# Side-chain swaps in a minibinder against a Paraflavitalea DUF5004 protein

The binder covers a patch of strands, loops and short helical stretches on a DUF5004 domain-containing protein from Paraflavitalea. This surface mixes aromatic and aliphatic side chains with polar and charged ones, and the 74-residue minibinder meets it with four strands and their loops. All structures and binding effects here come from computation rather than measurement.

Target sequence: MKTIPFLTILLIAGLLFTGCRPDGYEPIGNANDNITAISGAWKLTKVTQTDAESQRKGFPYAVEDITTLFNYASLQLTFNLASGAPSTFTINNGSAPPITGITSGTWSVDDIKTPKTISLKNGAITEAMTLGSYPNSVNGKLKVKVTRTDVATNKLLIVYDYEFSR

Starting binder: MKVEVEYEGETLTFYAKRGRVLVYVNGYLDESYEFESLEDPTKEEFYKAIKKYLKSVGVSSKEIEKIMKEVKSQ

Folding the sequences together gives this model.
């Protein structure tokens, strides 16, 4: 019982399902396998910042495209599969600011059929990214969202929307 | 207008556009100073916002003067 069976089960469950069609075993649904669609190498092509306080005040420029402010276009993200399941990930920041605290390790999802959250792990460190879209449904783009919330008030402070292309 | 300075192991980026001065720490937005005008801030408004930010995070007046010399050299 001192092993980490939940982590192992999560990884094994991901391995068992990601090489398959979404829930449907349907031939038409092969292109909709969300784990396979997330996998691969991705180039960061757009970063949008939303200042939530400015947005609540009605400031007309609360949403800012900061893609070129920090050279985000130099960042590349790779999600690997092993036997059809989530395995390792790497992020090469290039000259971009980090979008995560860790840049290598393993990845997993909350739900193999309809993932909403991608978890990144390296040792004891775990981070999460919220999916904004599935690549199959948005012209081969991967959209993920990171938010900052005031811990004391639970108010949304900032939203970063990252859009990747391949 | 954009300037970057290194301070205590962090990269501070100050960016002035469309009625705001935005302050980033290591690429993450930390503070925003809004003006009544939606035009780009003037150089004077930009430097004033930078000083205001540095004071707000506890940088001493002596260190602020050093940082502002670097800022103005860019």
């Amino acid at each position: 019982m001192k092993t980490i069976p939940f982590l192992t089960i999560l990884l094994i469950a991901g391995l068992l399902f990601t090489g398959c069609r979404p829930d449907g075993y349907e031939p038409i649904g092969n292109a909709n396998d969300n784990i396979t669609a997330i996998s691969g190498a991705w180039k960061l092509t757009k970063v949008t910042q939303t200042d939530a306080e400015s947005q609540r005040k009605g400031f007309p420029y609360a949403v800012e495209d900061i893609t070129t402010l920090f050279n985000y276009a130099s960042l590349q993200l790779t999600f690997n599969l092993a036997s059809g399941a989530p395995s390792t990930f790497t992020i090469n920041n290039g000259s971009a600011p980090p979008i995560t605290g860790i840049t290598s390790g393993t990845w997993s999802v909350d739900d193999i059929k309809t993932p909403k959250t991608i978890s990144l792990k390296n040792g004891a460190i775990t981070e999460a990214m919220t999916l904004g879209s599935y690549p199959n449904s948005v012209n081969g783009k991967l959209k993920v969202k990171v938010t900052r919330t005031d811990v004391a008030t639970n108010k949304l402070l900032i939203v970063y929307d990252y859009e990747f292309s391949r | 207008m954009k300037v970057e300075v290194e301070y205590e192991g962090e990269t501070l980026t100050f960016y002035a556009k469309r009625g705001r001065v935005l302050v980033y720490v290591n690429g993450y937005l930390d503070e925003s100073y809004e003006f009544e005008s939606l035009e780009d801030p003037t150089k004077e408004e930009f430097y004033k916002a930078i000083k205001k930010y540095l004071k707000s995070v506890g940088v001493s007046s002596k260190e602020i003067e050093k940082i502002m010399k670097e800022v103005k050299s860019q």

Each round makes its swaps on the best design so far and is compared with that design. Swapped residues always belong to the binder.

## Round 1: Leu29→Phe

Leu29→Phe gives a better predicted binder and is kept. Both side chains, on strand 4, pack against target Gln49, Asp51 and Ile158, while the backbone hydrogen-bonds to target Arg148 and Tyr160. The larger ring may fill this site more fully. Elsewhere, binder Ser32 gains a hydrogen bond to target Asp51, and binder Glu34 loses its salt bridge with target Lys57.

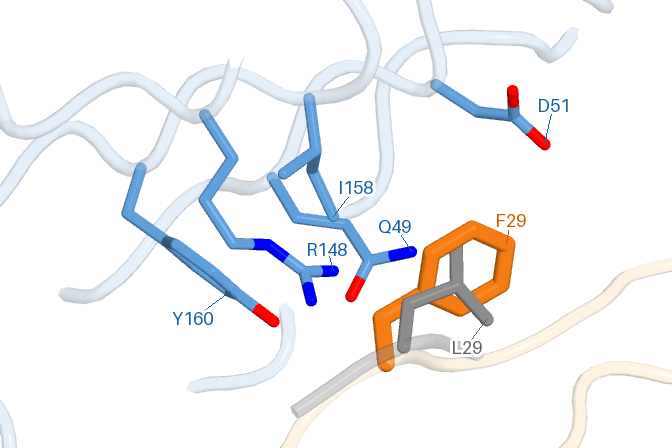
Leu29→Phe, with the old side chain gray, the new one orange, and target Gln49, Asp51, Arg148, Ile158 and Tyr160 blue. These views use one predicted model apiece and draw its polar contacts as dashes; the description keeps to bonds found in a majority of the models.

## Round 2: Leu22→Tyr + Glu34→Leu

Leu22→Tyr + Glu34→Leu leaves predicted binding about level and is not kept. On strand 3, tyrosine only grazes the target, as leucine did. On strand 4, Leu34 retains contact with target Phe59 but cannot make glutamate's hydrogen bond to target Ser54. Binder Phe29 trades target Gln49 and Asp51 for Leu157, so gains and losses may cancel.

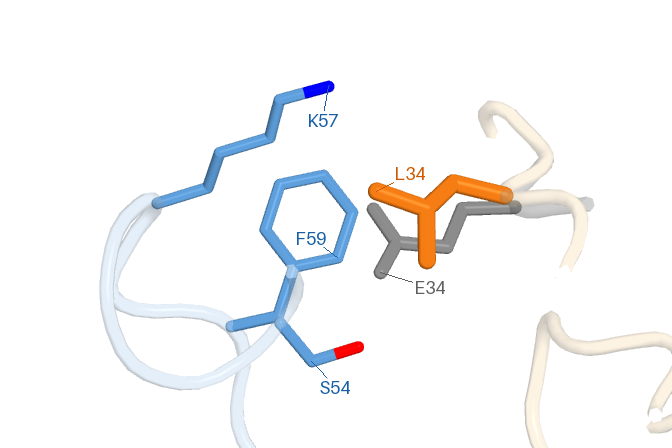
Glu34→Leu beside target Ser54, Lys57 and Phe59.

## Round 3: Gly27→Tyr + Tyr28→Arg

With Gly27→Tyr + Tyr28→Arg, the design outperforms in silico, and both swaps carry forward. The loop glycine had little contact, whereas Tyr27 rests against target Phe70 and Pro97, good partners for an aromatic ring. Arg28 gives up tyrosine's packing and hydrogen bond at target Pro98 and lies against target Arg148, despite their like charges. The added ring is a plausible source of the gain, but neither swap is tested alone.

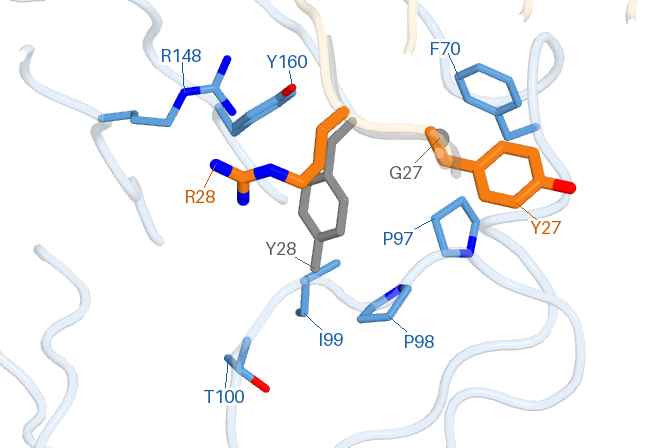
Gly27→Tyr and Tyr28→Arg near target Phe70, Pro97, Pro98 and Arg148.

## Round 4: Leu22→His + Tyr24→Thr

Leu22→His + Tyr24→Thr makes a far poorer predicted binder and is discarded. No reliable bound arrangement emerges. Leu22 had only brushed the target, but Tyr24, also on strand 3, hydrogen-bonded to target Gln49 and packed against Gln49, Leu69 and Phe70. Threonine is probably too short to span them.

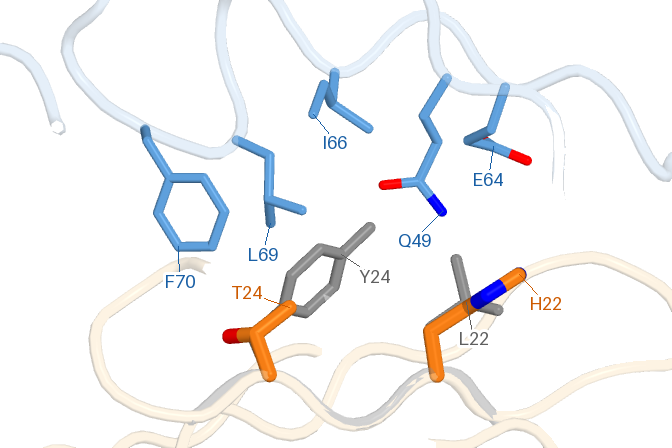
Tyr24→Thr and Leu22→His laid onto the earlier design's pose, with target Gln49, Glu64, Leu69 and Phe70.

## Round 5: Arg20→Pro + Tyr27→Ile

The Arg20→Pro + Tyr27→Ile variant underperforms severely in silico and is dropped. Its placement on the target is uncertain. Arg20, on strand 3, had formed salt bridges with target Asp51 and Glu64, packed against Phe59 and Ala62, and hydrogen-bonded to the Tyr61 backbone. Proline lacks that charge and reach and may distort the strand. The ring at binder position 27 goes too, so either swap could contribute.

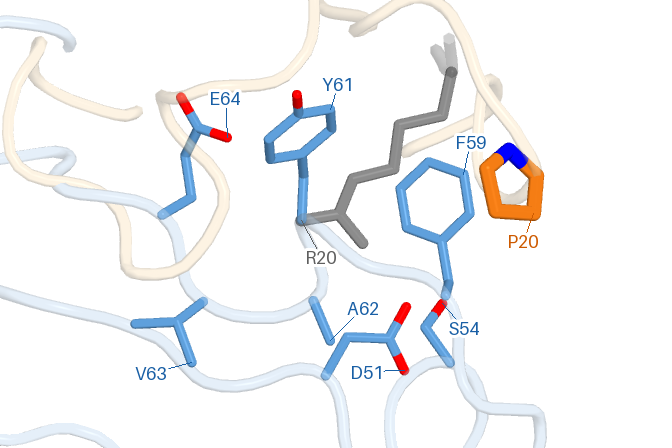
Arg20→Pro laid onto the earlier design's pose, with target Asp51, Phe59, Tyr61 and Glu64.

## Round 6: Glu4→Lys + Tyr15→Gln

Glu4→Lys + Tyr15→Gln yields a poorer predicted binder and is set aside. Position 4, on strand 1, remains marginal. On strand 2, Gln15 hardly reaches target Leu69, which tyrosine had covered, and binder Lys2 loses its hydrogen bond to the Leu69 backbone. A looser hold on this leucine could explain the decline.

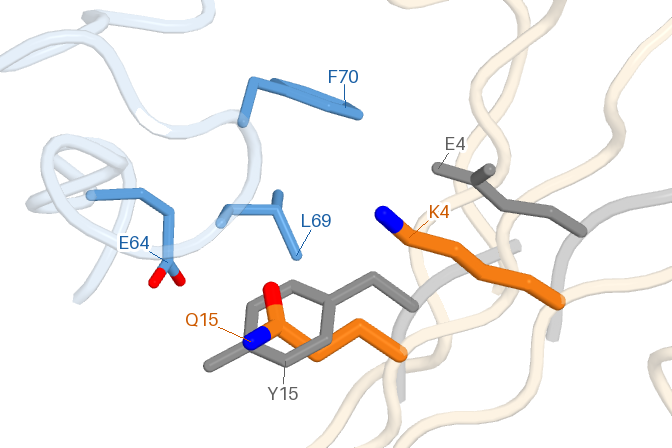
Tyr15→Gln and Glu4→Lys near target Glu64, Leu69 and Phe70.

## Round 7: Phe29→Leu

Phe29→Leu underperforms in silico, so phenylalanine stays. Leucine still meets target Gln49 and Ile158, but loses the packing against Asp51 and the backbone hydrogen bond to Tyr160. Together with round 1, this suggests that the ring fits the site better.

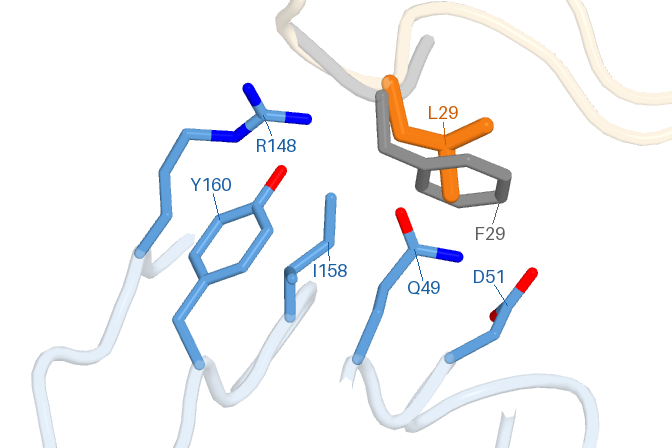
Phe29→Leu among target Gln49, Asp51, Arg148, Ile158 and Tyr160.

## Round 8: Arg18→Glu + Leu22→Arg

Arg18→Glu + Leu22→Arg is a poorer predicted binder and is not retained. In its loop, Glu18 still touches target Tyr61 but forfeits the salt bridge with target Glu64. Arg22 picks up Glu64 and the Tyr61 backbone, while binder Arg20 loses that same backbone bond and its bridge to target Asp51. The new arginine may compete with Arg20 more than it adds to the interface.

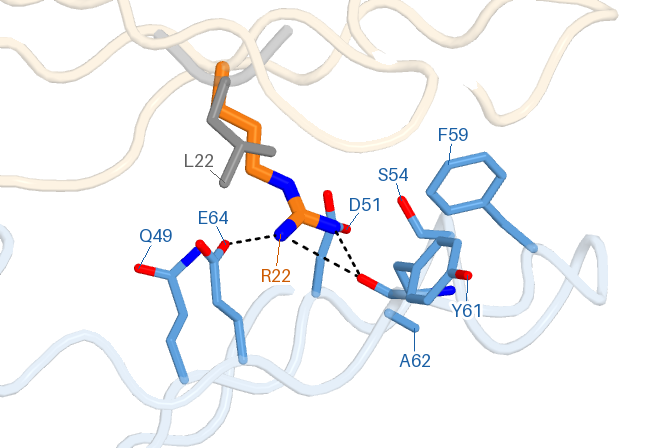
Leu22→Arg near target Asp51, Tyr61 and Glu64.

## Round 9: Lys2→Arg + Phe29→Trp

Lys2→Arg + Phe29→Trp performs about equally in silico, leaving the best design so far unchanged. On strand 1, arginine reproduces lysine's packing and hydrogen bond at target Leu69. Trp29 preserves phenylalanine's contacts except with target Asp51. The bigger ring appears tolerated, with no evident benefit.

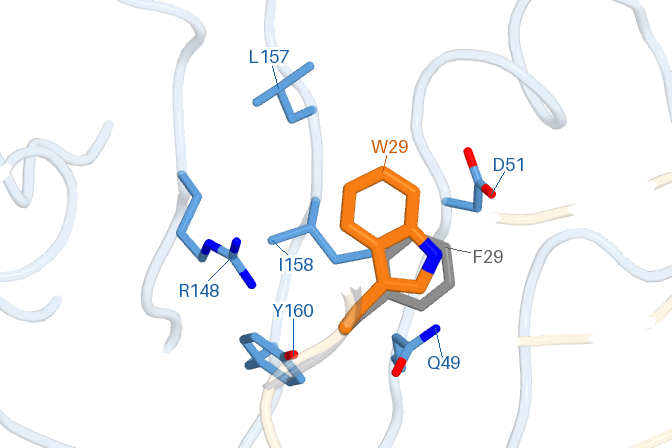
Phe29→Trp near target Gln49, Arg148, Ile158 and Tyr160, with the old binder laid onto the new pose.

## Round 10: Tyr24→Asp

Tyr24→Asp produces a much poorer predicted binder and is rejected. This swap alone is enough to leave the complex without a dependable pose. Aspartate probably cannot reach target Gln49 as tyrosine did, and it would put a negative charge beside the nonpolar target Leu69 and Phe70.

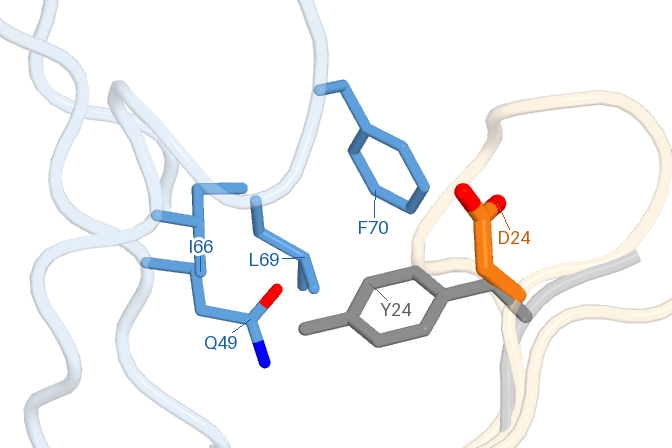
Tyr24→Asp laid onto the earlier design's pose, with target Gln49, Ile66, Leu69 and Phe70.

## Round 11: Arg28→Leu + Phe29→Leu

Arg28→Leu + Phe29→Leu underperforms in silico and is dropped. Leu28 leaves target Arg148 for Tyr160, removing the like-charge pairing. Leu29 keeps phenylalanine's partners, but binder Arg20 loses its bridge to target Glu64. Phe29→Leu was already unfavorable alone, so the effect of position 28 is unclear.

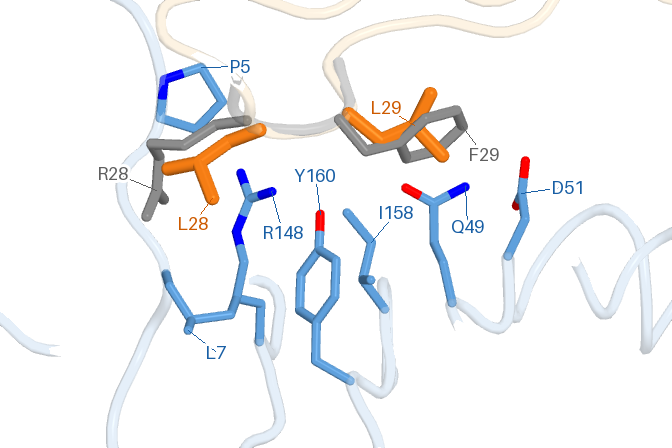
Phe29→Leu and Arg28→Leu near target Gln49, Arg148, Ile158 and Tyr160.

## Round 12: Tyr27→Gly + Phe29→Leu

A poorer predicted binder results from Tyr27→Gly + Phe29→Leu, and neither swap stays. Without a side chain, position 27 only skims target Phe70 and Pro97, while Leu29 has the same partners as phenylalanine. The result fits a role for both rings, though it does not separate them.

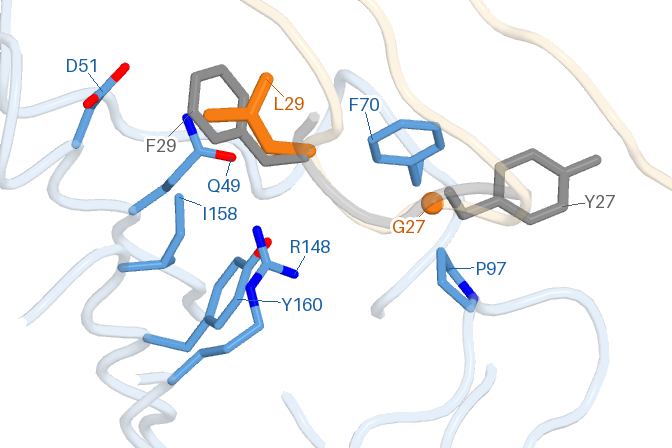
Phe29→Leu and Tyr27→Gly with target Gln49, Phe70, Pro97 and Ile158.

## Round 13: Arg20→Tyr + Phe29→Asn

Arg20→Tyr + Phe29→Asn fares worse in silico and is discarded. The binder shifts on the target. Tyr20 lies against target Pro60 and Tyr61 but cannot form arginine's salt bridges, and the small, polar Asn29 loses both its packing and its backbone hydrogen bonds. Binder Arg18 also parts from target Glu64, and binder Tyr24 no longer hydrogen-bonds to target Gln49. New contacts with target Tyr61 and Gln49 apparently do not compensate.

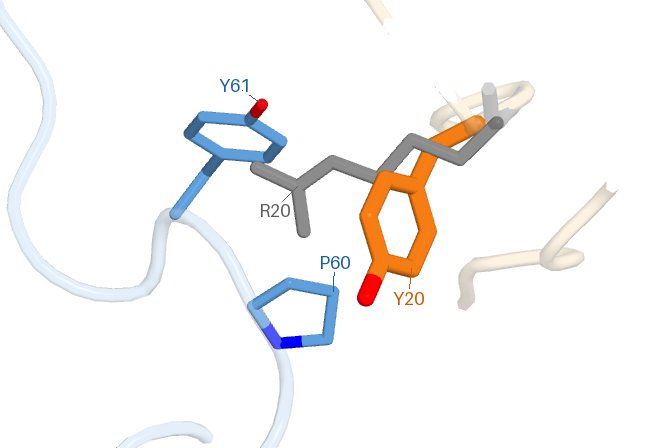
Arg20→Tyr beside target Pro60 and Tyr61, with the old binder laid onto the new pose.

## Round 14: Leu22→Met + Glu34→Leu

Leu22→Met + Glu34→Leu is a better predicted binder and becomes the best design so far. Met22 makes only glancing contact with target Gln49. Leu34 exchanges the hydrogen bond to target Ser54 for packing, stays against Phe59, and removes a negative charge near Asp51. That relief may help, but Leu34 brought no gain alongside Tyr22 in an earlier design, so its context seems to matter.

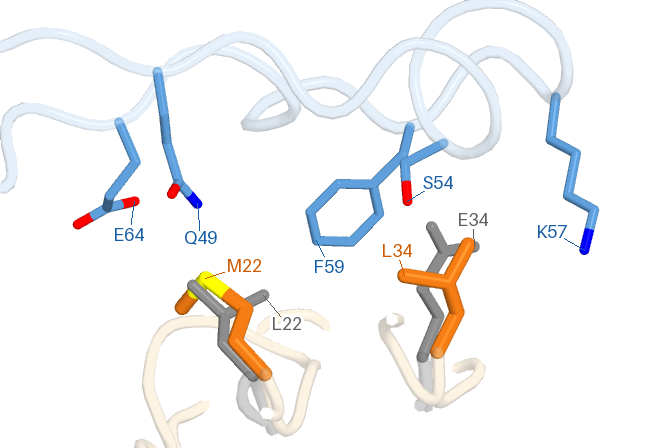
Glu34→Leu and Leu22→Met with target Gln49, Ser54, Phe59 and Glu64.

## Round 15: Phe29→Leu + Asp30→Trp

Phe29→Leu + Asp30→Trp is a comparable predicted binder and is not adopted. Leu29 keeps phenylalanine's partners and adds target Gln49. Next along strand 4, Trp30 packs against target Arg148, which aspartate scarcely reached, while binder Arg28 loses that packing. A ring against arginine may offset the smaller side chain at position 29.

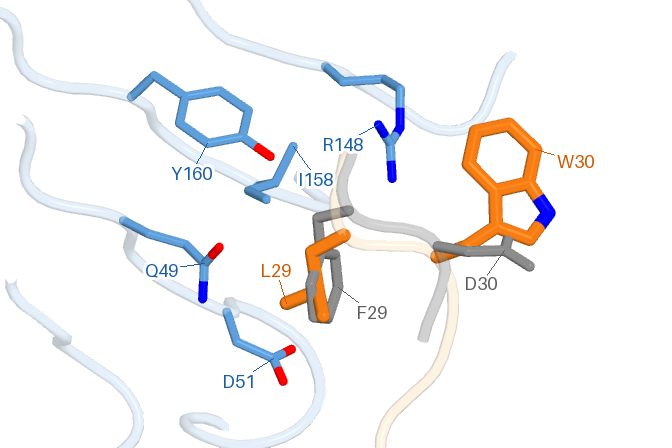
Phe29→Leu and Asp30→Trp near target Gln49, Arg148 and Ile158.

## Round 16: Glu4→Arg + Arg28→Phe

With Glu4→Arg + Arg28→Phe, the design underperforms in silico, so both are dropped. Unlike the marginal glutamate, Arg4 reaches target Phe70 and hydrogen-bonds to the Leu69 backbone, but binder Lys2 loses its own bond there. Phe28 moves from target Arg148 to Pro98. These exchanges do not clearly explain the decline.

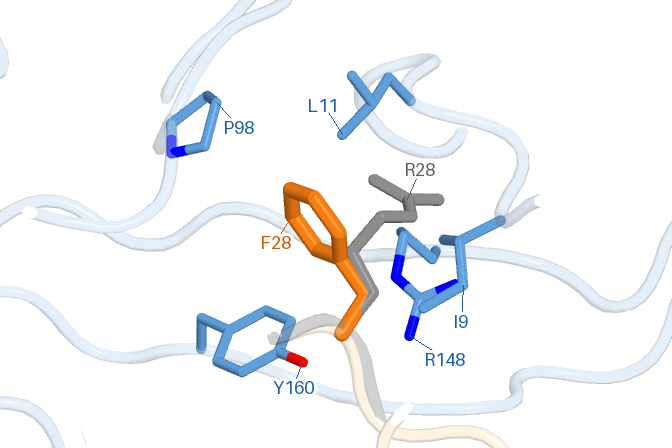
Arg28→Phe near target Pro98, Arg148 and Tyr160, with the old binder laid onto the new pose.

## Round 17: Tyr24→Ile + Leu34→Thr

Tyr24→Ile + Leu34→Thr gives a far poorer predicted binder and is rejected. Ile24 holds on to target Phe70 but loses Leu69 and Gln49, including the hydrogen bond. Thr34 retains target Phe59 but not Ser54. Given round 10, position 24 is the likelier cause, suggesting that nonpolar character cannot replace tyrosine's reach and hydroxyl.

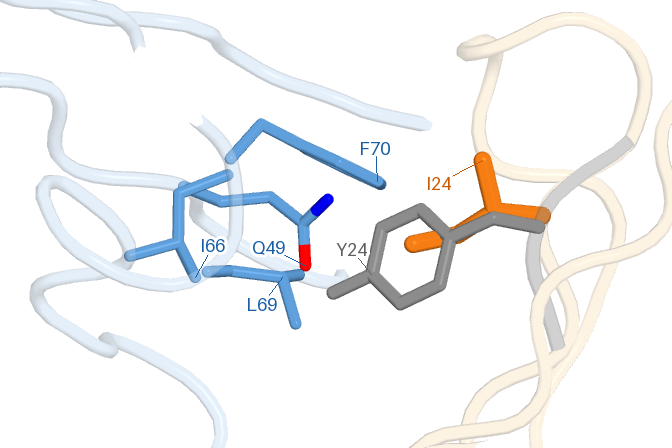
Tyr24→Ile beside target Gln49, Ile66, Leu69 and Phe70.

## Round 18: Arg18→Lys + Tyr24→Asn

Arg18→Lys + Tyr24→Asn underperforms by a wide margin in silico and is not kept. The binder finds no convincing position. Lysine preserves the charge that paired with target Glu64, so suspicion falls mainly on Asn24. It can hydrogen-bond but has no ring to cover target Leu69 and Phe70.

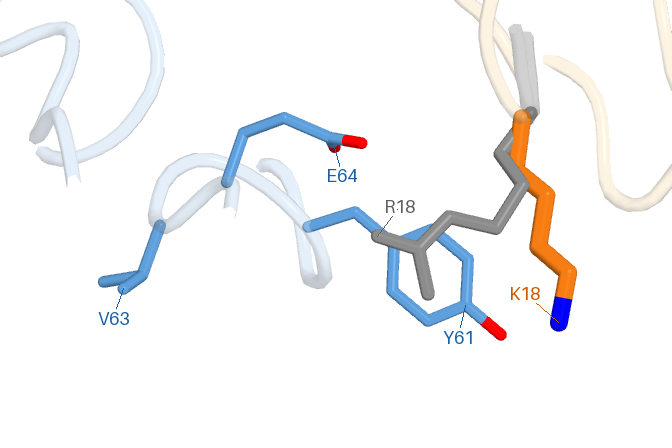
Arg18→Lys laid onto the earlier design's pose, with target Tyr61, Val63 and Glu64.

## Round 19: Glu31→Arg + Leu34→Phe

Glu31→Arg + Leu34→Phe outperforms in silico, and both swaps are kept. Phe34 extends leucine's contact with target Ser54 and Phe59 to the helix residues Glu53 and Lys57, and binder Arg20 gains a hydrogen bond to target Ser54. This broader packing may account for the gain. Position 31, on strand 4, has no steady target contact before or after, but its charge reversal could act indirectly.

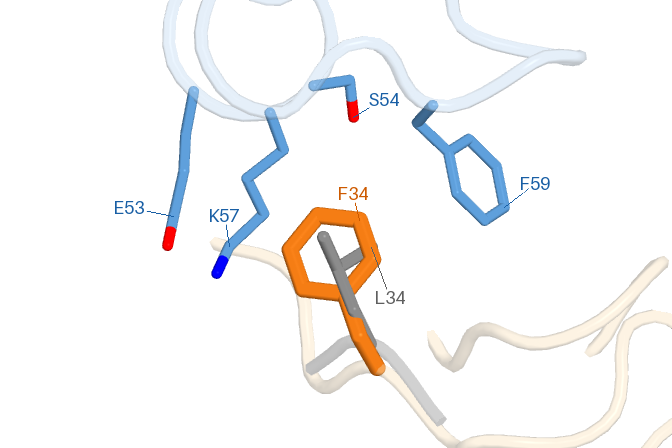
Leu34→Phe against target Glu53, Ser54, Lys57 and Phe59.

## The final design

The round 19 design is the best overall. It is a far better predicted binder than the start, with a confidently modelled interface, and carries Leu22→Met + Gly27→Tyr + Tyr28→Arg + Leu29→Phe + Glu31→Arg + Glu34→Phe.

Final binder: MKVEVEYEGETLTFYAKRGRVMVYVNYRFDRSYFFESLEDPTKEEFYKAIKKYLKSVGVSSKEIEKIMKEVKSQ

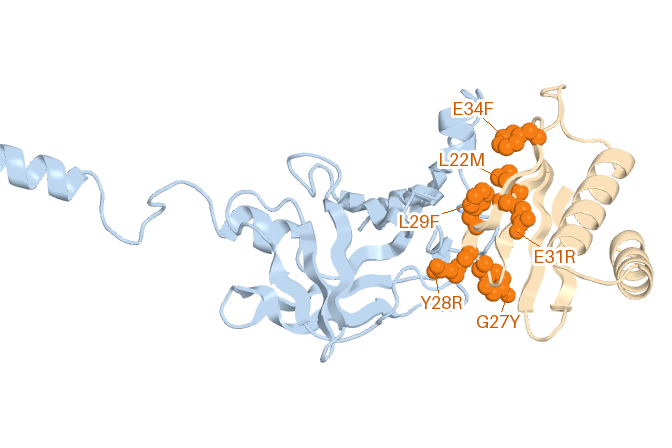
The whole final complex, with the target pale blue, the binder pale orange and side chains that differ from the start as orange spheres.

## What this target wants from a binder

The predictions most strongly favor tyrosine at binder position 24, where it hydrogen-bonds to target Gln49 and covers Leu69 and Phe70. Every design with threonine, aspartate, isoleucine or asparagine there does far worse, although only aspartate is tested alone.

They also favor aromatic rings along strand 4 and the preceding loop: binder Phe29 against target Asp51 and Ile158, binder Tyr27 against target Phe70 and Pro97, and binder Phe34 against target Phe59 and the nearby helix. Only Phe29 has support from single swaps, and tryptophan appears tolerated in its place.

The acidic target residues Asp51 and Glu64 appear to suit binder Arg20, with binder Lys17 and Arg18 also pairing with Glu64. At target Leu69, the predictions favor keeping binder Tyr15 and a lysine or arginine at position 2. Binder Met22, Arg28 and Arg31 arrive only in paired swaps, so their individual value is unknown.

The changes to avoid, going by the predictions, are shrinking position 24, replacing Arg20 with proline or tyrosine, and adding arginines at positions 4 or 22, where they seem to take over contacts the binder already makes.